Reading a nanobody interface with ribosomal protein L7AE

The target, LSU ribosomal protein L7AE from Eubacteriales, or possibly one domain of it: MSENRIYSFIGLARKAGKVAAGDCAVESAIKRGKAACVILSEDASPNTEKKYLGICGAKGIPIIRFGARQRLGEILGKEMYSVIAVTDMGFASRIEEMIQDESNHDKLR

The starting nanobody: EVQLVESGGGLVQPGGSLRLSCAASGGTDSISSAGWFRQAPGKEREFVAAILVSDGISAYADSVKGRFTISADNSKNTAYLQMNSLKPEDTAVYYCAKLDVDDEPDWGQGTLVTVSS

The predicted pose of the binder on its target:
């Protein structure tokens, strides 16, 4: 249930013009200094994972593991996305809060 | 064709409050997502707040968080922006937008908010 809220919120960020989705768009956002955080799907390929952990580490960009490629694609209106960038600090902070709250809820089982 | 009409702008002193409204009319489509943006003279249009109407999920720019509240009344096809603790830096033309399309938001005409002594 709470994962669905996180997916819906990412969709809202996209509608507000604050998401870059896919490898090319994310790289461009990072190069232009517009990426407030990067979301890497949990099922991203090892090559994609290594690439964005490296880039984000080097540039000090927060990187978050969340979601499945197919679900991110569905919410963002495409086939699949392994990586997206959130380009607004308000949306990025909110998404991080929601994901952190999900982790804390699991600890209270 | 959907028409967006903003209202509620005006001149207010620092620390004051205003409530902006964005009413949709003239079409059969309801507002599913709405946003408020603003543009100060000589600056680019910037994001203020957005709401996903069906889920009630909202987001705010850091500069307005805690002072502004976005809401919507689905039965009236209207979105609202309650602005409290206004500062001179909030002076801008405020635009509402229907965020139901991916490429370009449907913009309203804008309402001027001036915060000055």
């Amino acid at each position: 249930m709470s994962e669905n809220r996180i997916y819906s919120f990412i969709g809202l960020a996209r509608k507000a013009g604050k998401v870059a989705a896919g490898d090319c768009a994310v790289e461009s956002a990072i190069k232009r200094g517009k990426a407030a955080c990067v979301i890497l799907s949990e099922d991203a390929s090892p090559n994609t994972e290594k690439k964005y952990l490296g880039i984000c580490g080097a540039k000090g960009i927060p990187i978050i593991r969340f979601g499945a490629r197919q679900r991110l694609g569905e919410i963002l209106g495409k086939e699949m996305y392994s990586v997206i960038a959130v380009t607004d600090m308000g949306f990025a902070s909110r998404i991080e809060e929601m994901i952190q709250d999900e982790s804390n809820h699991d600890k209270l089982r | 064709e959907v028409q967006l009409v903003e209202s509620g702008g005006g001149l207010v002193q620092p620390g004051g409050s205003l409530r902006l409204s964005c009413a949709a009319s003239g079409g059969t489509d309801s507002i599913s997502s709405a946003g408020w943006f603003r543009q100060a003279p000589g600056k680019e249009r910037e994001f203020v707040a957005a709401i996903l109407v069906s889920d009630g999920i909202s987001a705010y720019a850091d500069s307005v968080k805690g002072r502004f509240t976005i809401s919507a009344d689905n039965s009236k096809n209207t979105a609202y922006l309650q602005m409290n603790s206004l500062k001179p830096e909030d002076t801008a033309v405020y635009y509402c937008a229907k965020l139901d399309v991916d490429d370009e938001p449907d913009w309203g005409q804008g309402t001027l908010v001036t915060v000055s002594s």

Residues are numbered sequentially along each chain. The target site is mostly helical, with hydrophobic F9, L12, F91 and M98 among basic R5, R14, K15, K18 and R94. Initially, the binder's CDR2 meets S8, F9, L12 and F91, its framework F47 meets K18 and F91, and its CDR3 L99 meets K15.

Every structure and binding effect here is a computational prediction, with no experimental measurement behind it. Swaps are always in the binder, and each design is compared with the baseline, the best so far.

1. How should I57→Y in CDR2 be classified for predicted affinity? Result: Affinity-reducing. I57 rests against the target's F9, whereas the tyrosine design has no reliable pose. The larger, polar-tipped ring may not fit there.

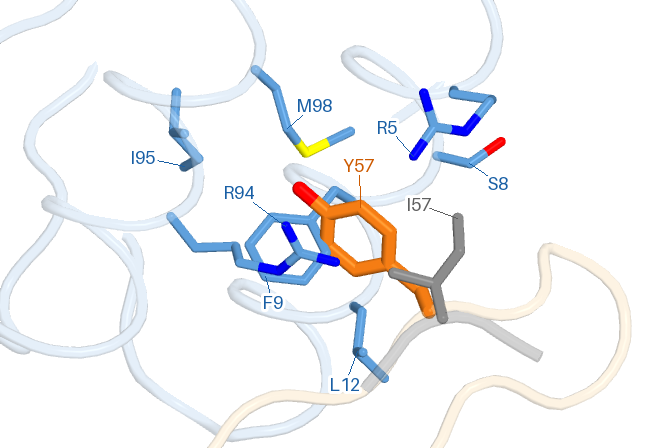
I57→Y overlaid on the earlier pose near target F9, R94 and M98, with the old side chain gray, the new one orange and target residues blue. These views use one predicted model apiece and draw its polar contacts as dashes; a bond that most other predictions lack is treated as absent in the text.

2. Would S33→F in CDR1 hurt the binder's predicted grip? Result: Yes, it should weaken binding. Serine only grazes the target's K15, and with phenylalanine the complex cannot be placed confidently. There may be too little room for a ring.

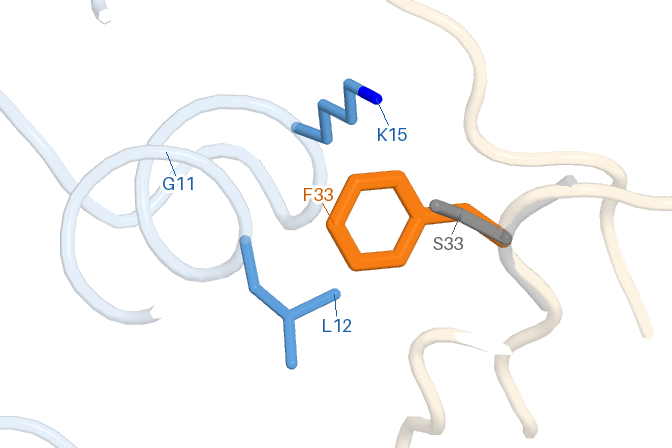
S33→F overlaid on the earlier pose near target G11, L12 and K15.

3. Is E104→P in CDR3 expected to retain less affinity than the baseline? Result: No, it holds more, and becomes the baseline. Glutamate has no stable target contact. Proline brushes the target's K15, while binder F47 gains packing against D88. Proline restricts the backbone, so it may steady the loop in a useful shape.

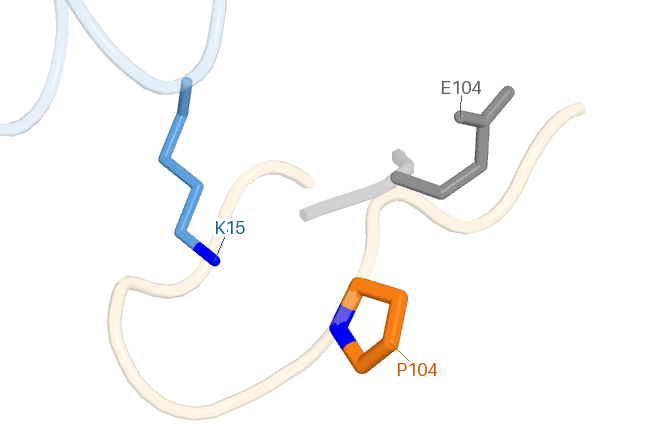
E104→P near target K15, with the old binder overlaid on the new pose.

4. Does S58→A in CDR2 favour or disfavour predicted binding? Result: Neither, it seems, so the baseline stays. Both residues hydrogen-bond to the target's R94 through the backbone, which suggests the serine hydroxyl is dispensable.

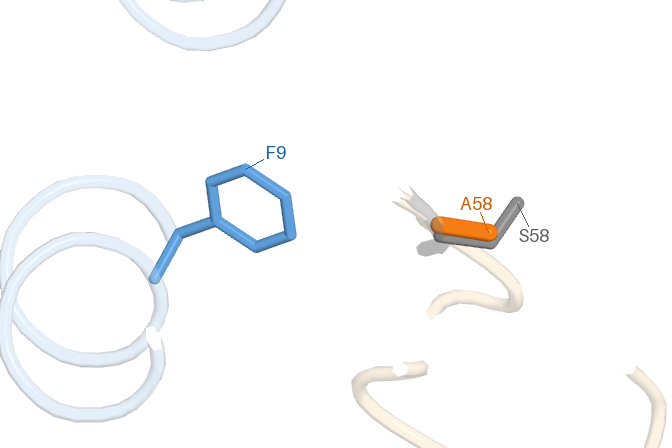
S58→A beside target F9.

5. Is L52→V in CDR2 predicted to enhance affinity, reduce it or leave it alone? Result: It reduces affinity. Leucine lies against the target's S8, valine meets F9 instead, and binder F47 loses its contact with D88. The shorter side chain probably covers this stretch of helix less well.

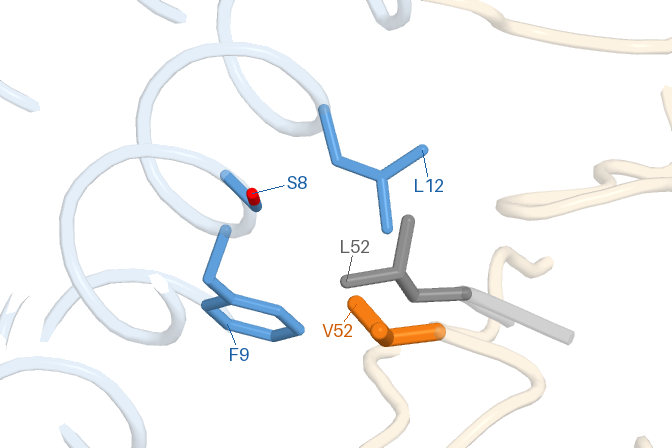
L52→V beside target S8, F9 and L12.

6. Would S33→A, I57→L, S58→A and V101→S together hurt the modelled grip? Result: No, they improve it, and all are carried forward. Position 33 still skims the target's L12. L57 keeps F9 and M98 but releases R5, while A58 gives up the backbone hydrogen bond to R94 and only brushes F9 and R94.

In CDR3, backbone hydrogen bonds to the target's K15 disappear at positions 101 and 103 and appear at D100. Binder D103 gains a salt bridge to R14, and L52 gains packing on L12. These additions may explain the improvement, but no single swap can be credited.

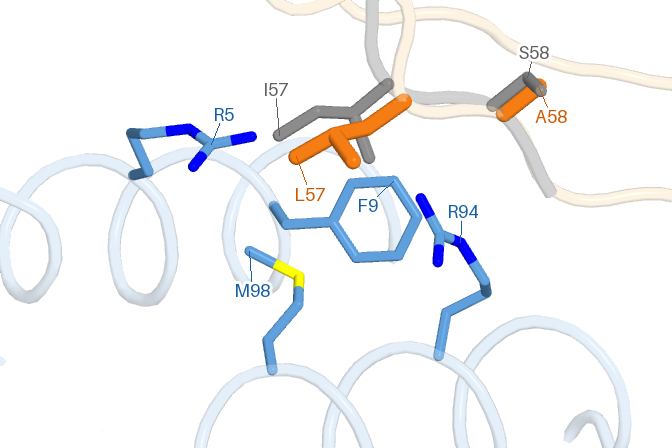
I57→L and S58→A near target R5, F9, R94 and M98.

7. Does S30→I in CDR1 retain less predicted affinity than the baseline? Result: No, about the same, and it is not kept. Neither residue has a lasting target contact, so the added hydrophobic surface apparently finds nothing to bury against.

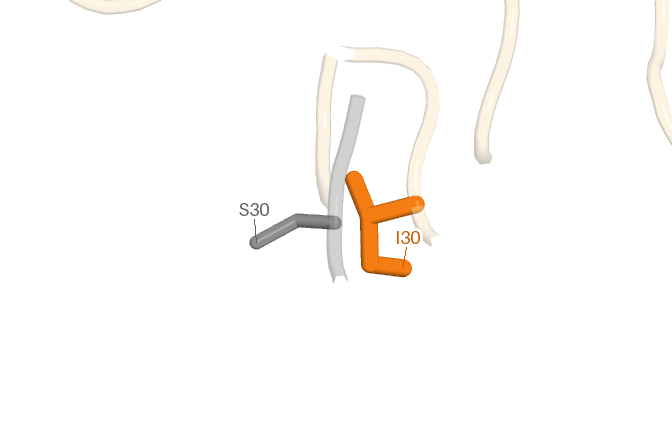
S30→I, with no target residue close enough to draw.

8. Is L57→W expected to favour or disfavour binding? Result: It disfavours it. Leucine sits on the target's F9 and M98, whereas tryptophan meets F9, F91 and R94 in a shifted pose. Binder F37 reaches K15 and D55 switches its salt bridge from R5 to R94, but L52 leaves S8 and D103 loses R14. The big ring seems to find room at the expense of the surrounding interface.

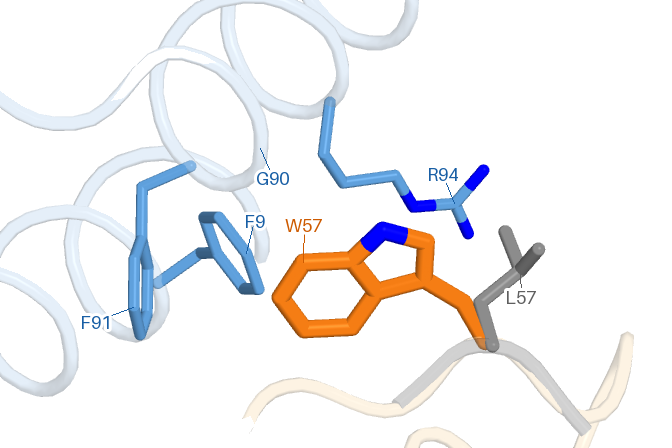
L57→W near target F9, F91 and R94, with the old binder overlaid on the new pose.

9. How should L52→D with P104→D be classified for predicted affinity? Result: Strongly affinity-reducing. L52 covers the target's S8, F9 and L12, but aspartate scarcely reaches L12. Position 104 has no steady contact either way. Binder L57 picks up R94, and D103 loses its salt bridge to R14. A charge on the hydrophobic patch is a likely cause, though removing the helpful proline may contribute.

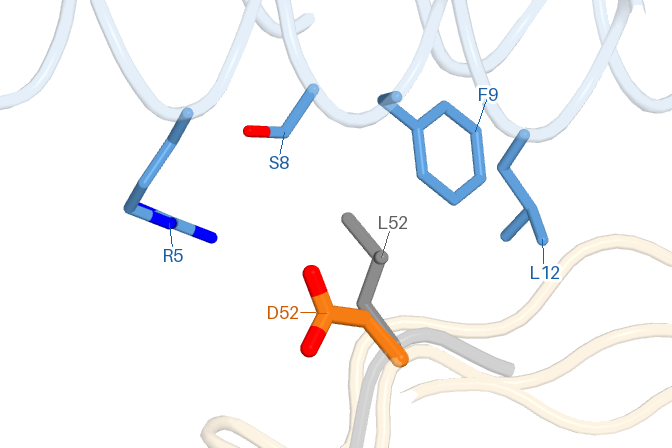
L52→D near target R5, S8, F9 and L12.

10. Would A33→V with L57→D hurt the predicted grip? Result: Yes, it should weaken binding greatly. In the baseline, A33 grazes the target's L12 and L57 lies against F9 and M98. The new design has no trustworthy pose. Aspartate is a poor chemical match for those nonpolar partners and valine may crowd its site, but their effects cannot be separated.

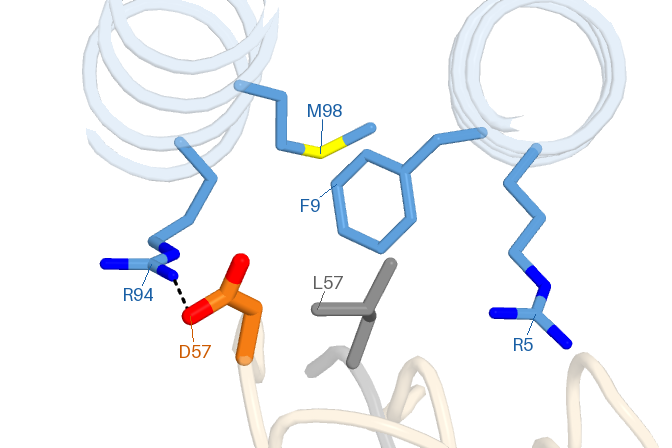
L57→D near target R5, F9, R94 and M98.

11. Is A33→S with L57→I expected to retain less affinity than the baseline? Result: Yes, it retains less. Position 33 touches the target's L12 lightly either way. Isoleucine adds R5 and R94 to the F9 and M98 contacts, but binder D55 loses its salt bridge to R5. Extra neighbours evidently do not guarantee a better fit, and that lost charge pair may matter more.

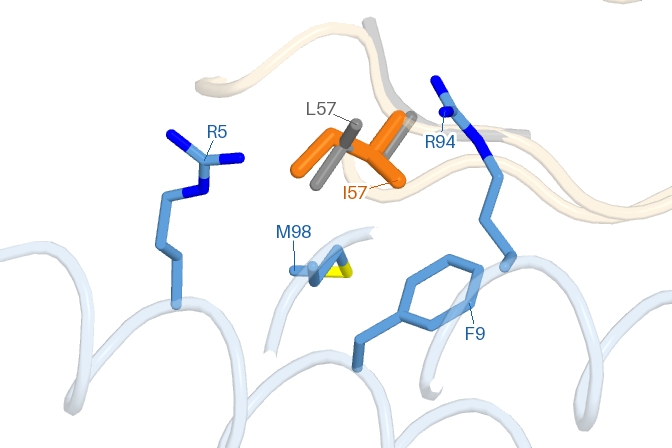
L57→I near target R5, F9, R94 and M98.

12. Do D29→S and A58→T favour or disfavour computed binding? Result: Neither, it seems, and they are not kept. Position 29 in CDR1 remains without a steady contact. T58 replaces alanine's faint contacts with a backbone hydrogen bond to the target's R94, while binder L52 loses L12 and D100 loses its hydrogen bond to K15. The gain and losses may cancel.

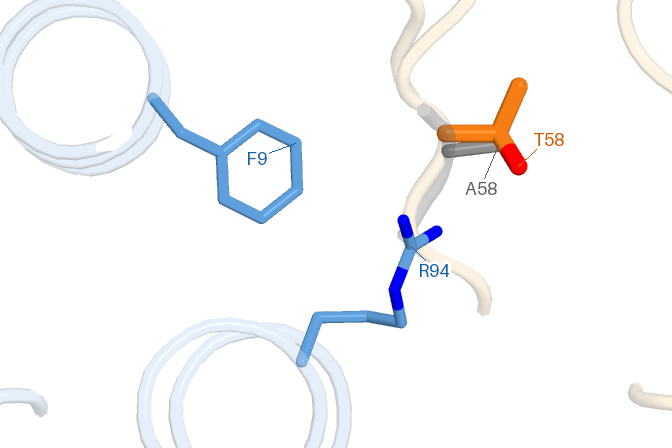
A58→T near target F9 and R94.

13. Are A50→L and D55→E in CDR2 predicted to be affinity-enhancing, affinity-reducing or neutral? Result: Affinity-reducing. Leucine extends position 50's reach from the target's L12 to F9 and F91. E55 still lies against R5, but with a backbone hydrogen bond in place of the salt bridge. Binder A59 trades F91 for R94, F47 loses K18, and L99 loses K15. The leucine may wedge its neighbours away, or the longer acid may pair poorly.

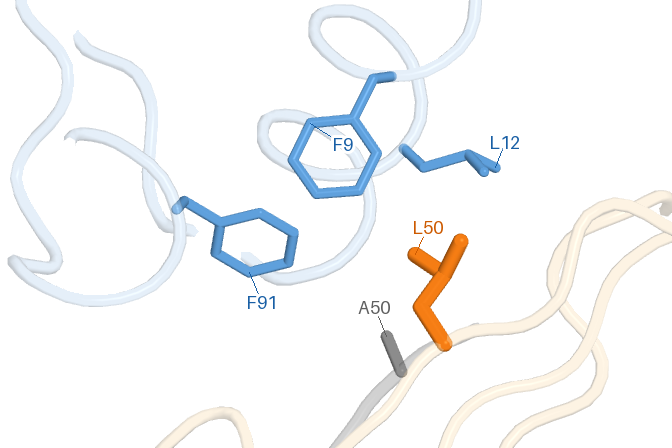
A50→L near target F9, L12 and F91.

14. Would S30→G, A33→S, S54→K and S101→D hurt the predicted grip? Result: No, binding should hold steady, and the baseline stays. Positions 30 and 54 make no regular contact before or after, while 33 still skims the target's L12 and 101 skims K15. Serine appears tolerable at 33, which hints that L57→I drives the loss in design 11, although the other swaps here could mask a cost.

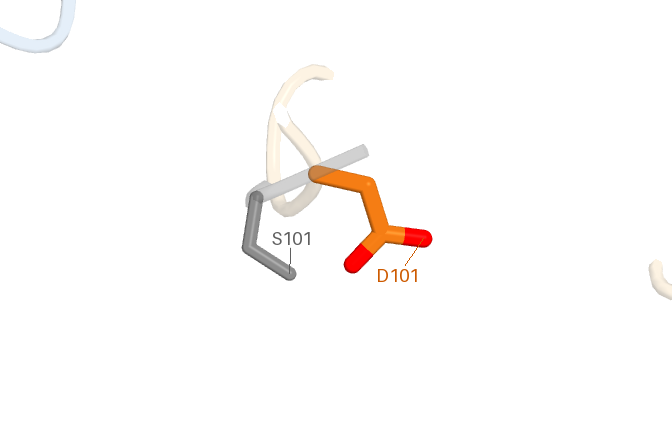
S101→D, with the old binder overlaid on the new pose and no target residue close enough to draw.

15. Does S32→K in CDR1 retain less modelled affinity than the baseline? Result: No, it holds more, and becomes the baseline. Neither serine nor lysine steadily touches the target. However, binder D103 gains a salt bridge to the target's K15 as D100 loses its backbone hydrogen bond there. The benefit may be indirect, through the positioning of CDR3.

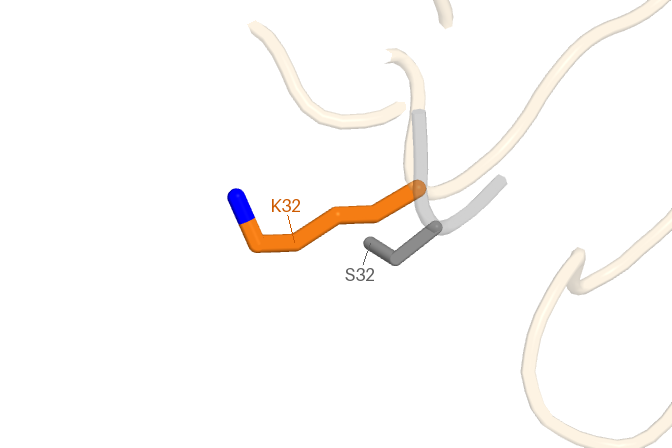
S32→K, with no target residue close enough to draw.

16. On this baseline, does S30→I favour or disfavour predicted binding? Result: Neither, it seems, so serine stays. As in design 7, neither side chain engages the target, even with lysine now nearby at binder position 32.

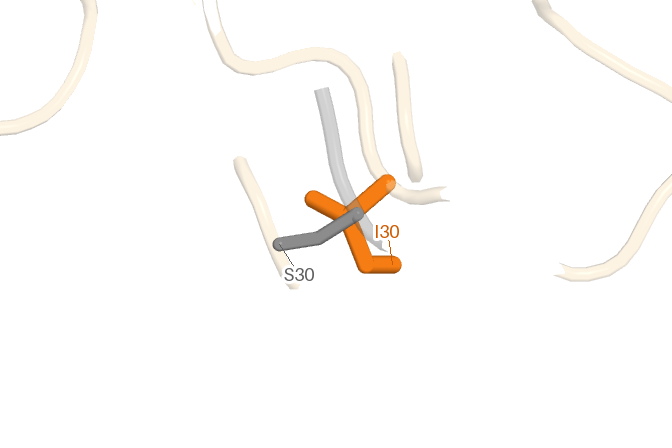
S30→I, with no target residue near enough to show.

17. How should D29→S with S54→R be classified for predicted affinity? Result: Affinity-enhancing, and both swaps join the baseline. Neither the CDR1 position nor the CDR2 position holds a target contact before or after, so the contacts do not explain the gain. Neither swap is tested alone.

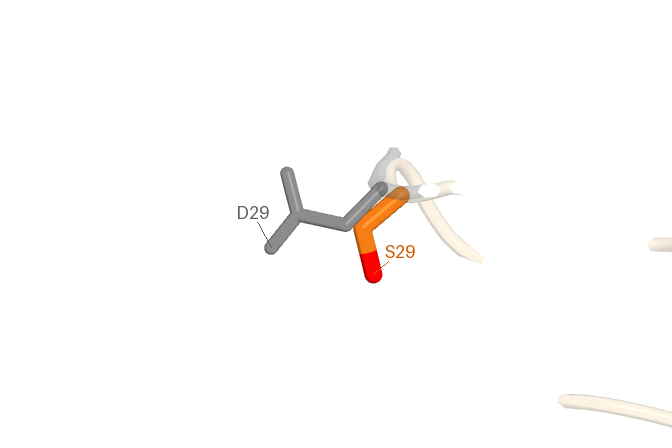
D29→S, with no target residue close enough to draw.

18. Would L52→W, A59→W, L99→E and D103→Y hurt the predicted grip? Result: Yes, severely, so the baseline stays. Beforehand, L52 covers the target's S8, F9 and L12, A59 fits against F9 and F91, L99 meets L12 and K15, and D103 pairs with R14 and K15. Afterwards, no dependable pose emerges. Crowding by the tryptophans, a charge beside L12 and the removal of D103's acid could each contribute.

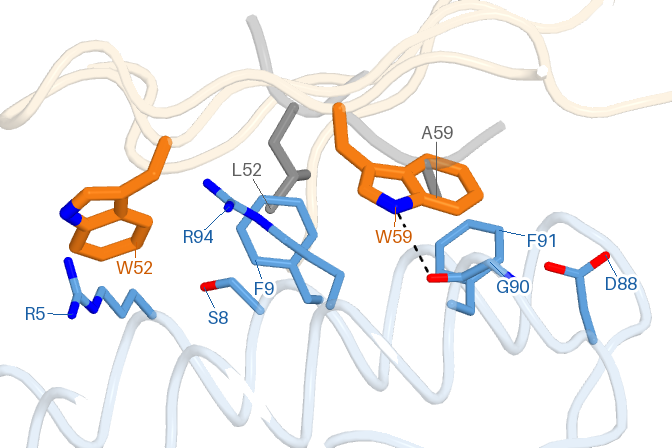
A59→W and L52→W near target S8, F9, F91 and R94.

The best design overall is design 17: EVQLVESGGGLVQPGGSLRLSCAASGGTSSIKAAGWFRQAPGKEREFVAAILVRDGLAAYADSVKGRFTISADNSKNTAYLQMNSLKPEDTAVYYCAKLDSDDPPDWGQGTLVTVSS

It carries D29→S, S32→K, S33→A, S54→R, I57→L, S58→A, V101→S and E104→P. It is predicted to bind far better than the start, with moderate confidence in the modelled interface.

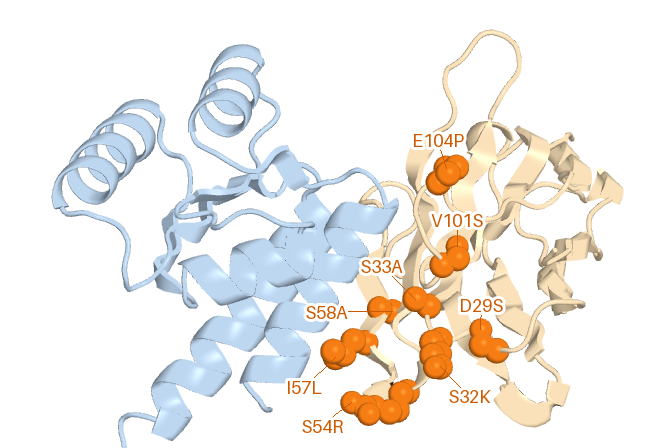
The final complex, with the target pale blue, the binder pale orange and side chains that differ from the start as orange spheres.

The predictions favour a hydrophobic centre of modest-sized side chains. Binder L52 covers the target's S8, F9 and L12, and L57 covers R5, F9 and M98. Small A50 sits against L12 and A59 against F9 and F91, while L99 spans L12 and K15. In the framework, aromatic F37 and F47 meet A16, with F47 also reaching K18, D88 and F91, though neither is varied here.

Around that centre, the favoured design pairs acids with the target's basic residues: D55 with R5, and D103 with R14 and K15. S101 adds a backbone hydrogen bond to K15. Proline at 104 and lysine at 32 each help the prediction, probably indirectly, while 30 and 58 appear tolerant of the residues tried.

The predictions argue against large aromatics at 33 or 57 and against shortening L52. Less certainly, because these swaps come in combinations, they also discourage acids at 52, 57 or 99, extra bulk at 50, 52 or 59, and replacing D55 or D103.